# Designing a minibinder for a putative gamma-glutamylcyclotransferase

How can a small helical protein grip a surface that is largely polar? On this putative gamma-glutamylcyclotransferase from Rhodobacterales, the site mixed arginine, glutamate and glutamine with scattered hydrophobic side chains and exposed backbone. A binder had to cover the nonpolar patches while compensating any polar group that it shielded from water.

All structures and binding outcomes here came from computational prediction, and none was measured.

Target sequence: MADIFLYGTLCDLELLQICLGRSLDEIDKQPARLDNYSVFWVKGRNFPVIKFVEGASAQGLVLFDLSNDELSRLDFYEGSFNYELRKVSIYIENKQLSDHTNMVEAQVYFNMDEKIEVGDQWSLRNWQAEFGVVSRRVAIEFMQLHNLSDEINLLMEYENIYSRVFKN

Starting binder, 76 residues: MSIAEQVIELIEREKKKLTPKQLFKAGIYLVLRESDDEKILNFAYSFALEIQEMSDEEVEERFEELYSRFISELEQ

Predicted starting complex, target first:
Amino acid sequence: MADIFLYGTLCDLELLQICLGRSLDEIDKQPARLDNYSVFWVKGRNFPVIKFVEGASAQGLVLFDLSNDELSRLDFYEGSFNYELRKVSIYIENKQLSDHTNMVEAQVYFNMDEKIEVGDQWSLRNWQAEFGVVSRRVAIEFMQLHNLSDEINLLMEYENIYSRVFKN
Amino acid sequence: MSIAEQVIELIEREKKKLTPKQLFKAGIYLVLRESDDEKILNFAYSFALEIQEMSDEEVEERFEELYSRFISELEQ
């Protein structure tokens, strides 16, 4: 069981459902923020990275009580890009709670490449408009490989699928 | 060889190694990778979402119905 804070593409609920492999109706999910971080496009890529920025805040979605299978699916999807989970403190943005009572511990995928170059400030809405349809189709295809084969270079396979779906 | 025939061959080849749900996942992956027919691709995307929400037990129980529908849609 795990609590995961999402800040990037997986905040797109259609993509999230594809990756988790289940309807989101039964998943406890809440708007949340992670203080002292900001989210940027990875330079030259169509996905984001979260970076420490003192005084900033990253908006996102916290998912509670994810099963081991759901975590395995997220790790499969995110792990192909060198992301690893780290613990953080987040604030749930629920109008019925004060900031003091709405702080919880969760885990966040951080990119482990310290030399990753960032571009502009991340925008989920812009990603959804420009890349959403292609990315969701790529995810449907990519996630068929989860628990089907364990000897594939996942980054290369994801990029091969993306290139094929994007170009035609 | 048609995409339907390729899926039939795949499933017959792998049926002793893979669960019913895994067989559909492998077949769907083959279709999405190999087809350039938009109607077939859209069906495969939709079928993938349907299969992923079913338990292994549900897929096994409904295997013949699901298989017949899968192949039928590939043959249009």
């Amino acid at each position: 069981m795990a609590d995961i804070f999402l800040y990037g593409t997986l905040c797109d609920l259609e993509l999230l459902q594809i990756c988790l492999g289940r309807s989101l109706d039964e998943i406890d999910k809440q708007p949340a923020r992670l203080d002292n971080y900001s989210v940027f496009w990875v330079k030259g890529r169509n996905f984001p990275v979260i970076k420490f920025v003192e005084g900033a805040s990253a908006q996102g979605l916290v998912l509670f009580d994810l099963s081991n299978d759901e975590l395995s699916r997220l790790d499969f999807y995110e792990g192909s890009f060198n992301y690893e989970l780290r613990k953080v403190s987040i604030y749930i943005e629920n109008k019925q709670l004060s900031d003091h009572t709405n702080m919880v511990e969760a885990q966040v995928y951080f990119n482990m490449d310290e030399k990753i170059e960032v571009g502009d400030q991340w925008s989920l809405r812009n990603w959804q408009a420009e890349f959403g349809v292609v990315s969701r189709r790529v995810a449907i295809e990519f996630m068929q490989l989860h628990n089907l084969s364990d000897e594939i270079n996942l980054l290369m396979e994801y990029e091969n699928i993306y290139s094929r779906v994007f170009k035609n | 060889m048609s995409i339907a025939e390729q899926v039939i061959e795949l499933i017959e080849r792998e049926k002793k190694k893979l669960t019913p749900k895994q067989l559909f996942k492998a077949g769907i992956y083959l279709v999405l990778r190999e087809s350039d027919d938009e109607k077939i691709l859209n069906f495969a995307y939709s079928f993938a979402l349907e299969i992923q929400e079913m338990s292994d037990e549900e897929v096994e129980e409904r295997f013949e119905e699901l298989y017949s529908r899968f192949i039928s849609e590939l043959e249009q």

In the starting model, the binder's helix 2 lay along target residues E141 to L148 and reached target R164. Its helix 3 met target R137, I140, Q17 and G21. Each candidate carried one or more binder mutations and was compared with the baseline, the best design up to that point.

## Candidate 1: I28E and Y45R

I'd call I28E with Y45R a heavy loser for predicted binding. Binder I28 had rested against target Q144, and binder Y45 against target R137 and I140. The new complex could not be modelled reliably. Both mutations put charge where uncharged surfaces had met the target, and the new arginine may have been repelled by R137, but their effects could not be separated.

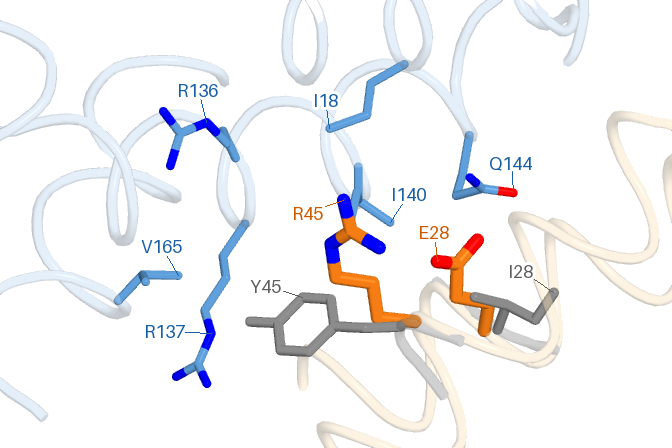
I28E and Y45R are laid onto the earlier pose near target R137, I140 and Q144, with old side chains gray, new ones orange and target residues blue. Here and below, any dashes link polar atoms that lie close in one sampled model; some don't hold up in repeat predictions, and the text doesn't count them.

## Candidate 2: L41K

Predicted binding after L41K improved, and the mutation entered the baseline. Neither leucine nor lysine at this helix 3 position touched the target consistently, so the contacts did not explain the gain.

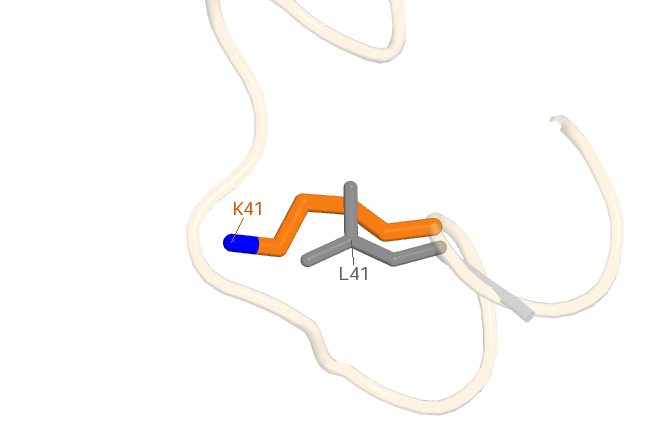
L41K is shown with no target residue near enough to draw.

## Candidate 3: L18V

After L18V, the binder showed a large loss in predicted affinity. Binder L18, in the loop before helix 2, had leaned on target L148, whereas valine made no lasting contact. One carbon shorter, it probably could not reach this hydrophobic partner.

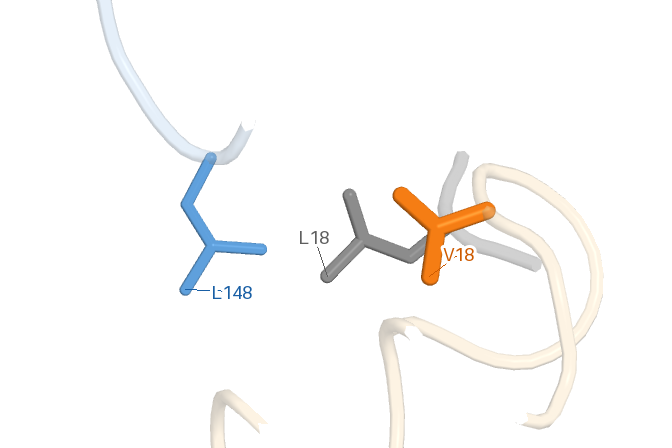
L18V is shown beside target L148.

## Candidate 4: K25M, Q52N and E53M

Binding under K25M, Q52N and E53M was predicted to be severely impaired. Binder K25 had lain against target Q144 and hydrogen-bonded to the backbone of H146, despite the like charge of target R73 nearby. Methionine, whose side chain cannot donate such a bond, made only a backbone hydrogen bond to Q144. Binder N52 kept glutamine's contacts with target Q17 and G21, while position 53 moved from target R22 to Q17.

Elsewhere, binder Q22 and I28 lost their contacts. New ones, including a salt bridge from binder R33 to target E157, evidently did not compensate. No single mutation could be blamed.

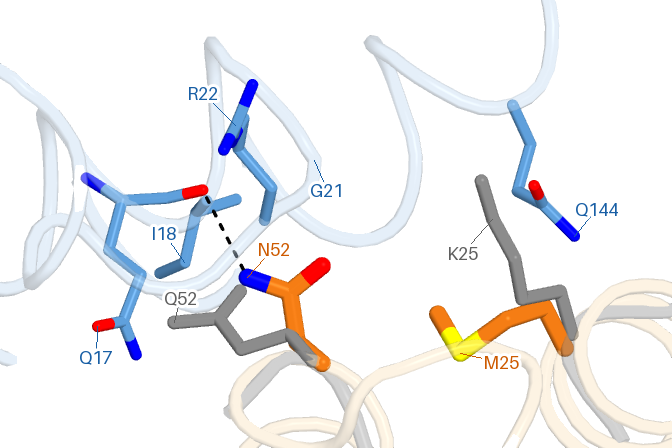
Q52N and K25M are shown near target Q17, G21 and Q144, with the old binder laid onto the new pose.

## Candidate 5: A26F and L32D

Against the target, A26F and L32D made for a far worse predicted binder, with no trustworthy binding pose. In helix 2, binder A26 had just grazed target L148, while binder L32 lay against target E141 and hydrogen-bonded through its backbone to R164. Phenylalanine may have crowded L148, and aspartate may have been repelled by E141.

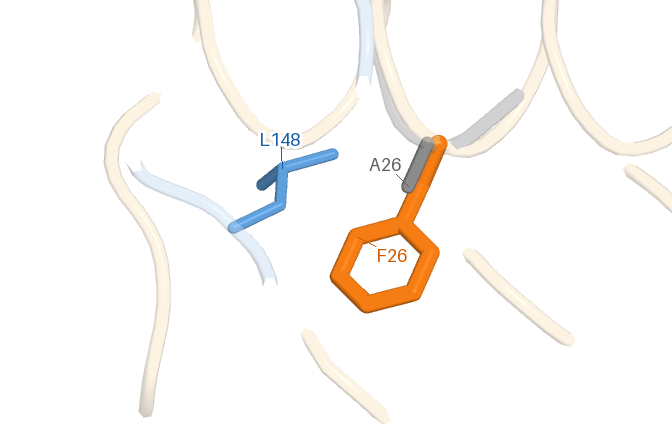
A26F is laid onto the earlier pose beside target L148.

## Candidate 6: A26V and Y29F

I'd call A26V with Y29F a loser by a wide predicted margin. Binder Y29 had covered target E141 and L145 and hydrogen-bonded to E157. Phenylalanine removed the hydroxyl needed for that bond, and valine added bulk beside target L148. With the resulting pose uncertain, either could have contributed.

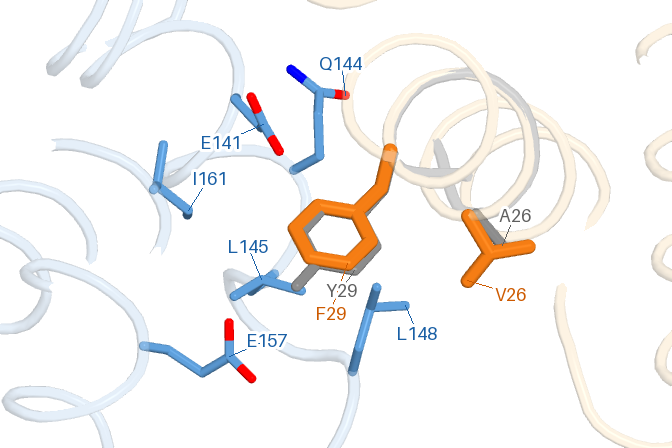
Y29F and A26V are shown with target E141, L145, L148 and E157.

## Candidate 7: Q22K

Modelled binding after Q22K deteriorated. Binder Q22, in helix 2, had touched target L148 and hydrogen-bonded to the backbone of N147. Lysine kept the first contact but lacked the bond, which plausibly accounted for the decline on this baseline.

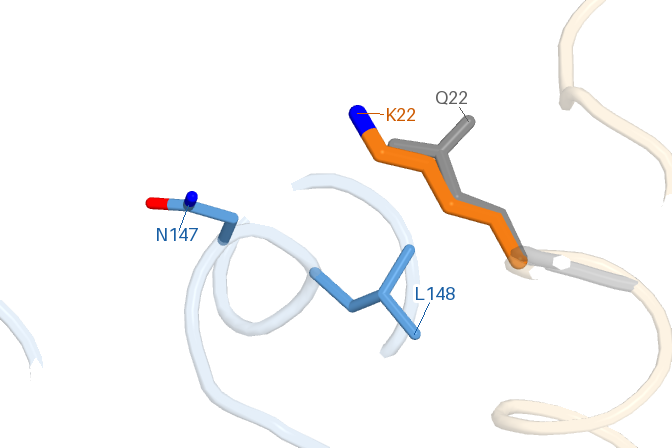
Q22K is shown by target N147 and L148, with the old binder laid onto the new pose.

## Candidate 8: K25R, Y29A and E53R

After K25R, Y29A and E53R, the binder showed a gain in predicted affinity, and all three were carried forward. Binder R25 kept lysine's contact with target Q144 and hydrogen-bonded to the backbones of both Q144 and H146. Arginine's guanidinium group spreads its donors over a broad plane, which suits neighboring backbone carbonyls.

Other contacts thinned. Binder A29 only brushed target E141 and Q144, giving up tyrosine's bond to E157. Position 53 left target R22 and merely grazed Q17, and binder Q22 lost its bond to N147. The added backbone bond was an attractive explanation for the gain, but K25R was not tested alone. The tyrosine, at least, was dispensable in this combination.

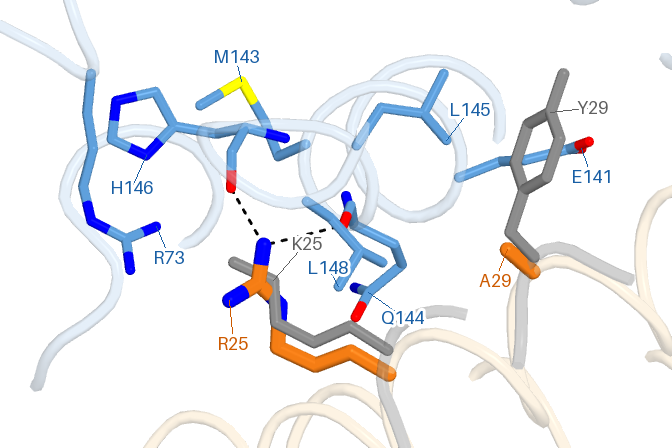
K25R and Y29A are shown with target R73, E141, Q144 and H146.

## Candidate 9: L32R

Binding under L32R was predicted to be badly impaired, and the complex no longer settled into a credible arrangement. Leucine had lain against target E141, with its backbone bonded to target R164. Arginine might have paired with E141, but it also brought length and positive charge close to R164. The spot seemed to suit leucine's shape and neutrality.

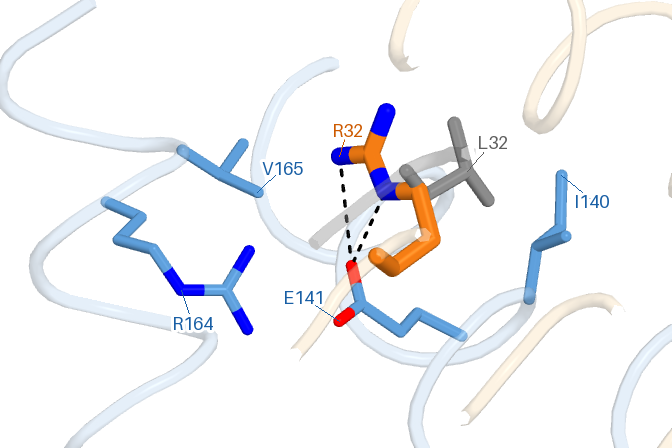
L32R is shown among target I140, E141, R164 and V165.

## Candidate 10: A48L

Against the target, A48L made for a much worse binder in the prediction. Binder A48, in helix 3, had lightly touched target I140 and Q144, and with leucine no dependable pose emerged. A light contact need not mean spare room: the larger side chain may have held the helix away from the target.

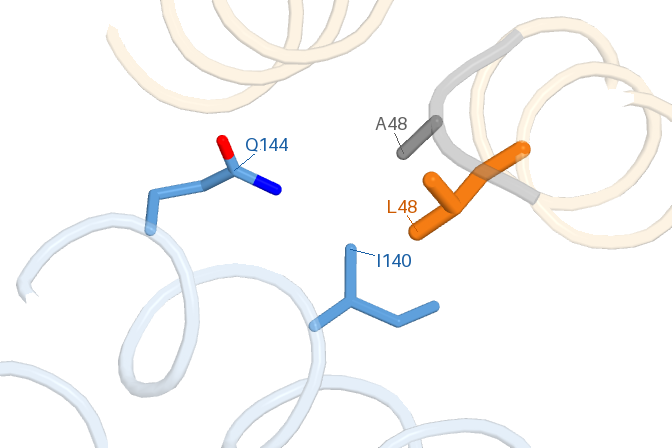
A48L is shown facing target I140 and Q144.

## Candidate 11: R33N and L49V

I'd call R33N with L49V a major loser for computed binding. Binder R33 had lain against target R164, and binder L49 against target I140. Both replacements were shorter and may have fallen short of those partners, though the model was too uncertain to show this or to tell them apart.

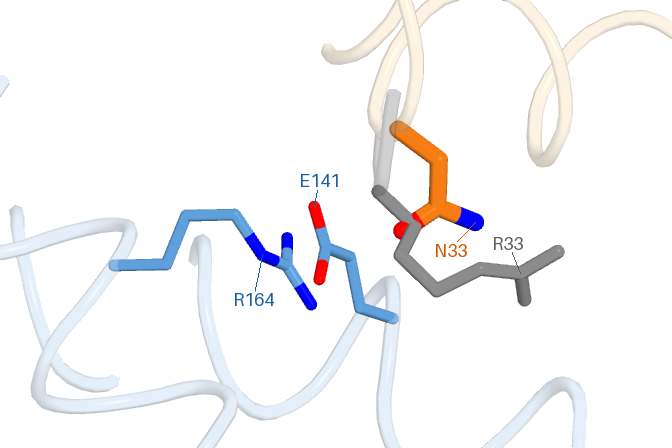
R33N is shown near target E141 and R164.

## Candidate 12: Q52H and R53H

Predicted binding after Q52H and R53H deteriorated sharply, leaving the binder's placement in doubt. Binder Q52, in helix 3, had hydrogen-bonded to the backbones of target Q17 and I18 and rested on I18 and G21. Binder R53 had only skimmed Q17. Position 52 thus had more to lose, and a rigid ring may not have matched glutamine's reach, although the two mutations were confounded.

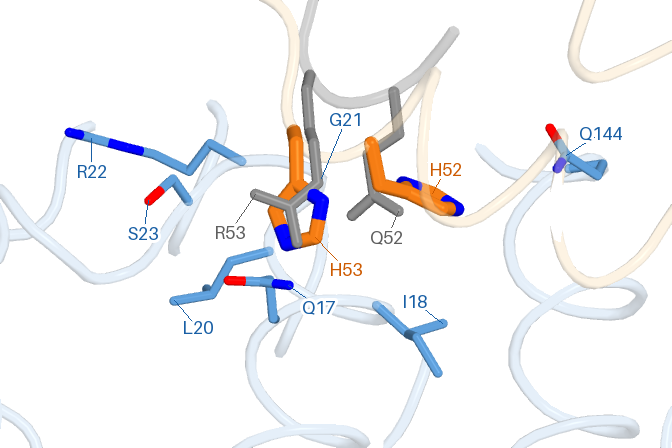
Q52H and R53H are shown beside target Q17, I18, G21 and R22.

## Candidate 13: I11F and Q22K

After I11F and Q22K, the binder showed a computed gain in affinity, and both joined the baseline. Position 11, in helix 1, had no persistent target contact before or after. Binder Q22 had by now only its contact with target L148, and lysine kept this while restoring the hydrogen bond to the N147 backbone.

In candidate 7, the same mutation had lost that bond. Predicted binding followed the bond in both cases, suggesting that it mattered more than the residue supplying it. The changed baseline or I11F may have positioned the lysine differently, so Q22K could not take sole credit.

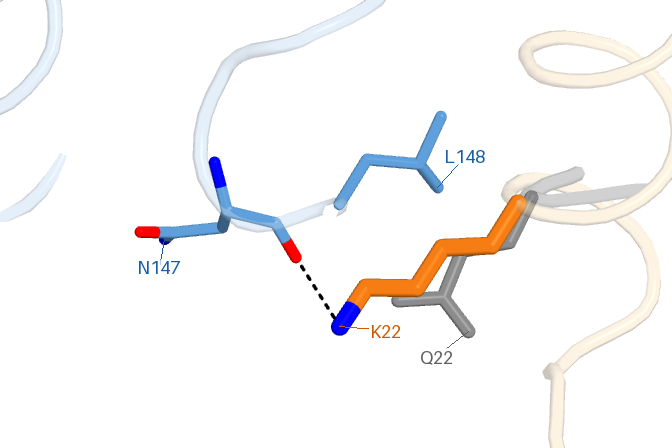
Q22K is shown with target N147 and L148.

## Candidate 14: L32I and Q52F

Binding under L32I and Q52F was greatly impaired in the prediction, which gave no convincing pose. Isoleucine kept position 32 hydrophobic beside target E141, but it branches nearer the backbone than leucine. Phenylalanine at 52 could not supply glutamine's hydrogen bond to the backbone of target I18, and it added bulk near G21. Either change might have upset the fit.

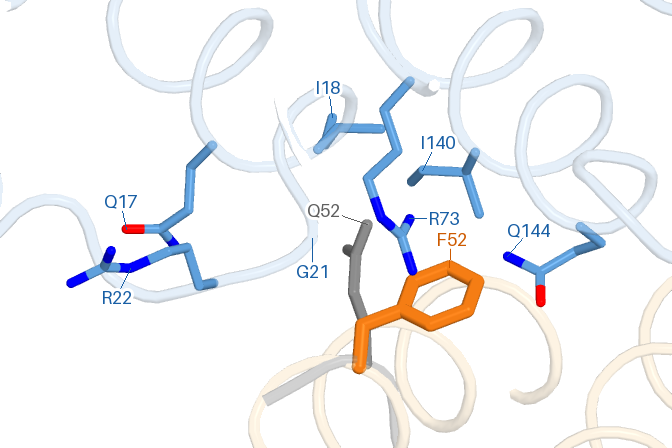
Q52F is laid onto the earlier pose near target Q17, I18 and G21.

## Candidate 15: R25E

Against the target, R25E made for a far weaker predicted binder. Both hydrogen bonds to the backbones of target Q144 and H146 disappeared, and glutamate scarcely reached Q144. A carboxylate cannot donate to carbonyl oxygens, so this position appeared to need a donor, even with positive target R73 in the vicinity.

The changes spread: binder K22, I28 and L49 lost their hold on target L148, Q144 and I140, respectively, while a few new contacts formed. This single mutation supported a role for position 25 in aligning the interface.

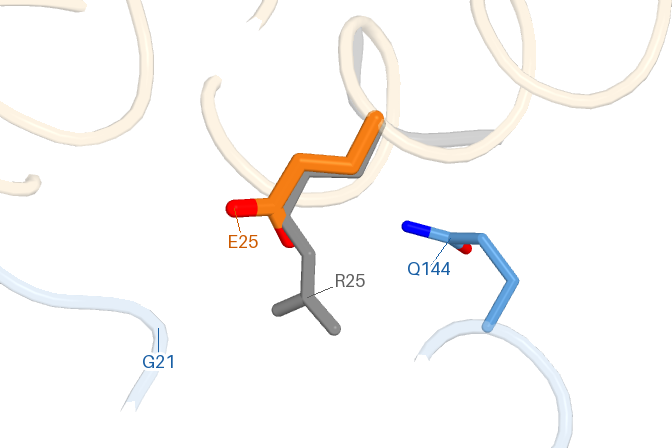
R25E is shown near target G21 and Q144, with the old binder laid onto the new pose.

## Candidate 16: L32H, K41Y and R53Q

I'd call L32H, K41Y and R53Q together a heavy predicted loser, with no reliable model of the complex. Binder K41 and R53 had made only glancing contact with target N168 and Q17, whereas L32 had engaged E141 and R164. The polar ring at 32 was the likeliest cause, since the other replacements there had also accompanied large losses, but it was not isolated.

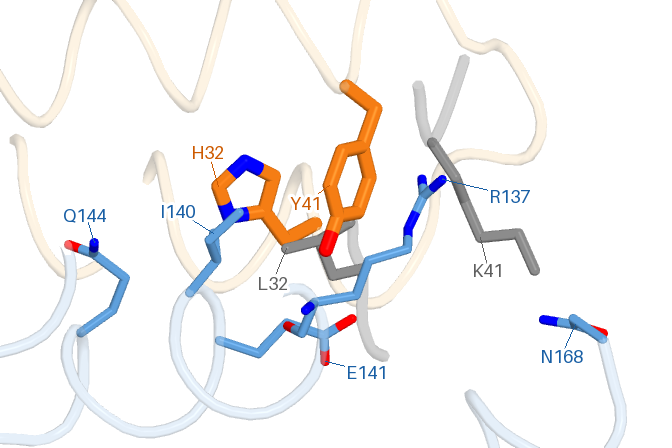
L32H and K41Y are shown with target R137, E141 and N168.

## Candidate 17: Q52V

Modelled binding after Q52V deteriorated. Valine touched target Q17 and G21 but lost glutamine's contact with I18, including the backbone hydrogen bond. Binder R25 also lost both its backbone bonds, and binder K22 left target L148. New contacts, such as a bond from binder K21 to the backbone of target G21, did not make up the difference. Glutamine's long, polar side chain seemed to help seat the whole binder.

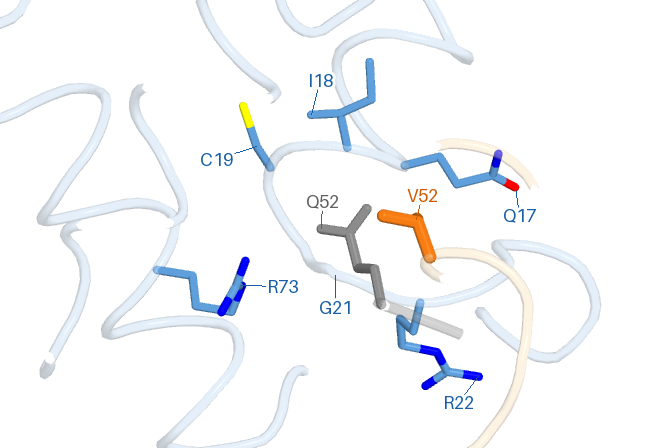
Q52V is shown near target Q17, I18 and G21.

## Candidate 18: A26V

After A26V, the binder showed a loss in predicted affinity. Valine made fuller contact with target L148 than alanine had, so the contacts alone did not explain the result. Crowding, or valine's weaker preference for helices, was a possible cause, consistent with the losses in the earlier candidates that enlarged this position.

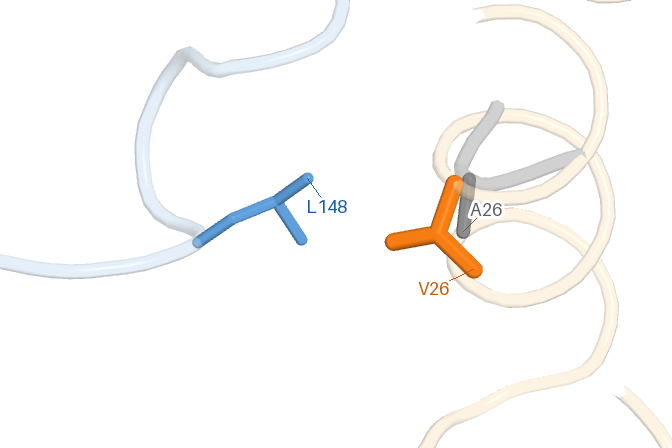
A26V is shown against target L148.

## The best design

Candidate 13 was the best overall, with a confidently modelled interface and far better predicted binding than the start. It carried I11F, Q22K, K25R, Y29A, L41K and E53R.

Final binder: MSIAEQVIELFEREKKKLTPKKLFRAGIALVLRESDDEKIKNFAYSFALEIQRMSDEEVEERFEELYSRFISELEQ

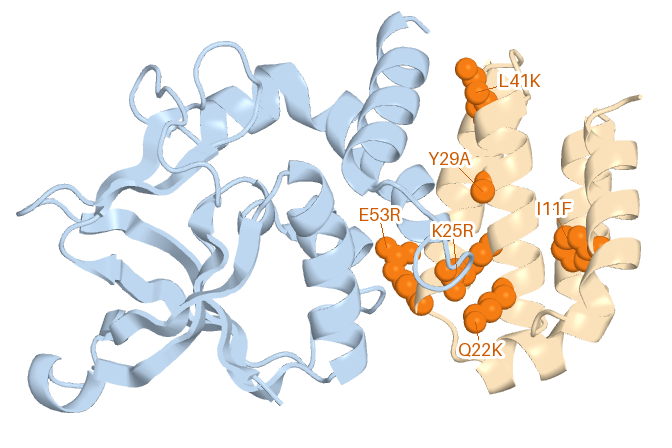
The final complex shows the target in pale blue, the binder in pale orange and the side chains that differ from the start as orange spheres.

## What this target wants from a binder

The predictions favored long hydrogen-bond donors aimed at the target's exposed backbone: binder R25 to Q144 and H146, binder K22 to N147, and binder Q52 to I18. Lysine at 22 was favored only in a setting where it made that bond.

Around these donors, the models favored retaining the original close-fitting side chains. Leucine at 32 against target E141 had the strongest support, and shortening binder L18 was also costly. Binder I28 on Q144, Y45 on R137 and I140, L49 on I140, and R33 on R164 were changed only in combinations, while binder N42, bonded to target R137, went untested.

Alanine was preferred at binder positions 26 and 48 and accepted at 29. The predictions argued against extra bulk at 26 or 48, an acid at 25, a charged residue at 32, and a nonpolar side chain at 52.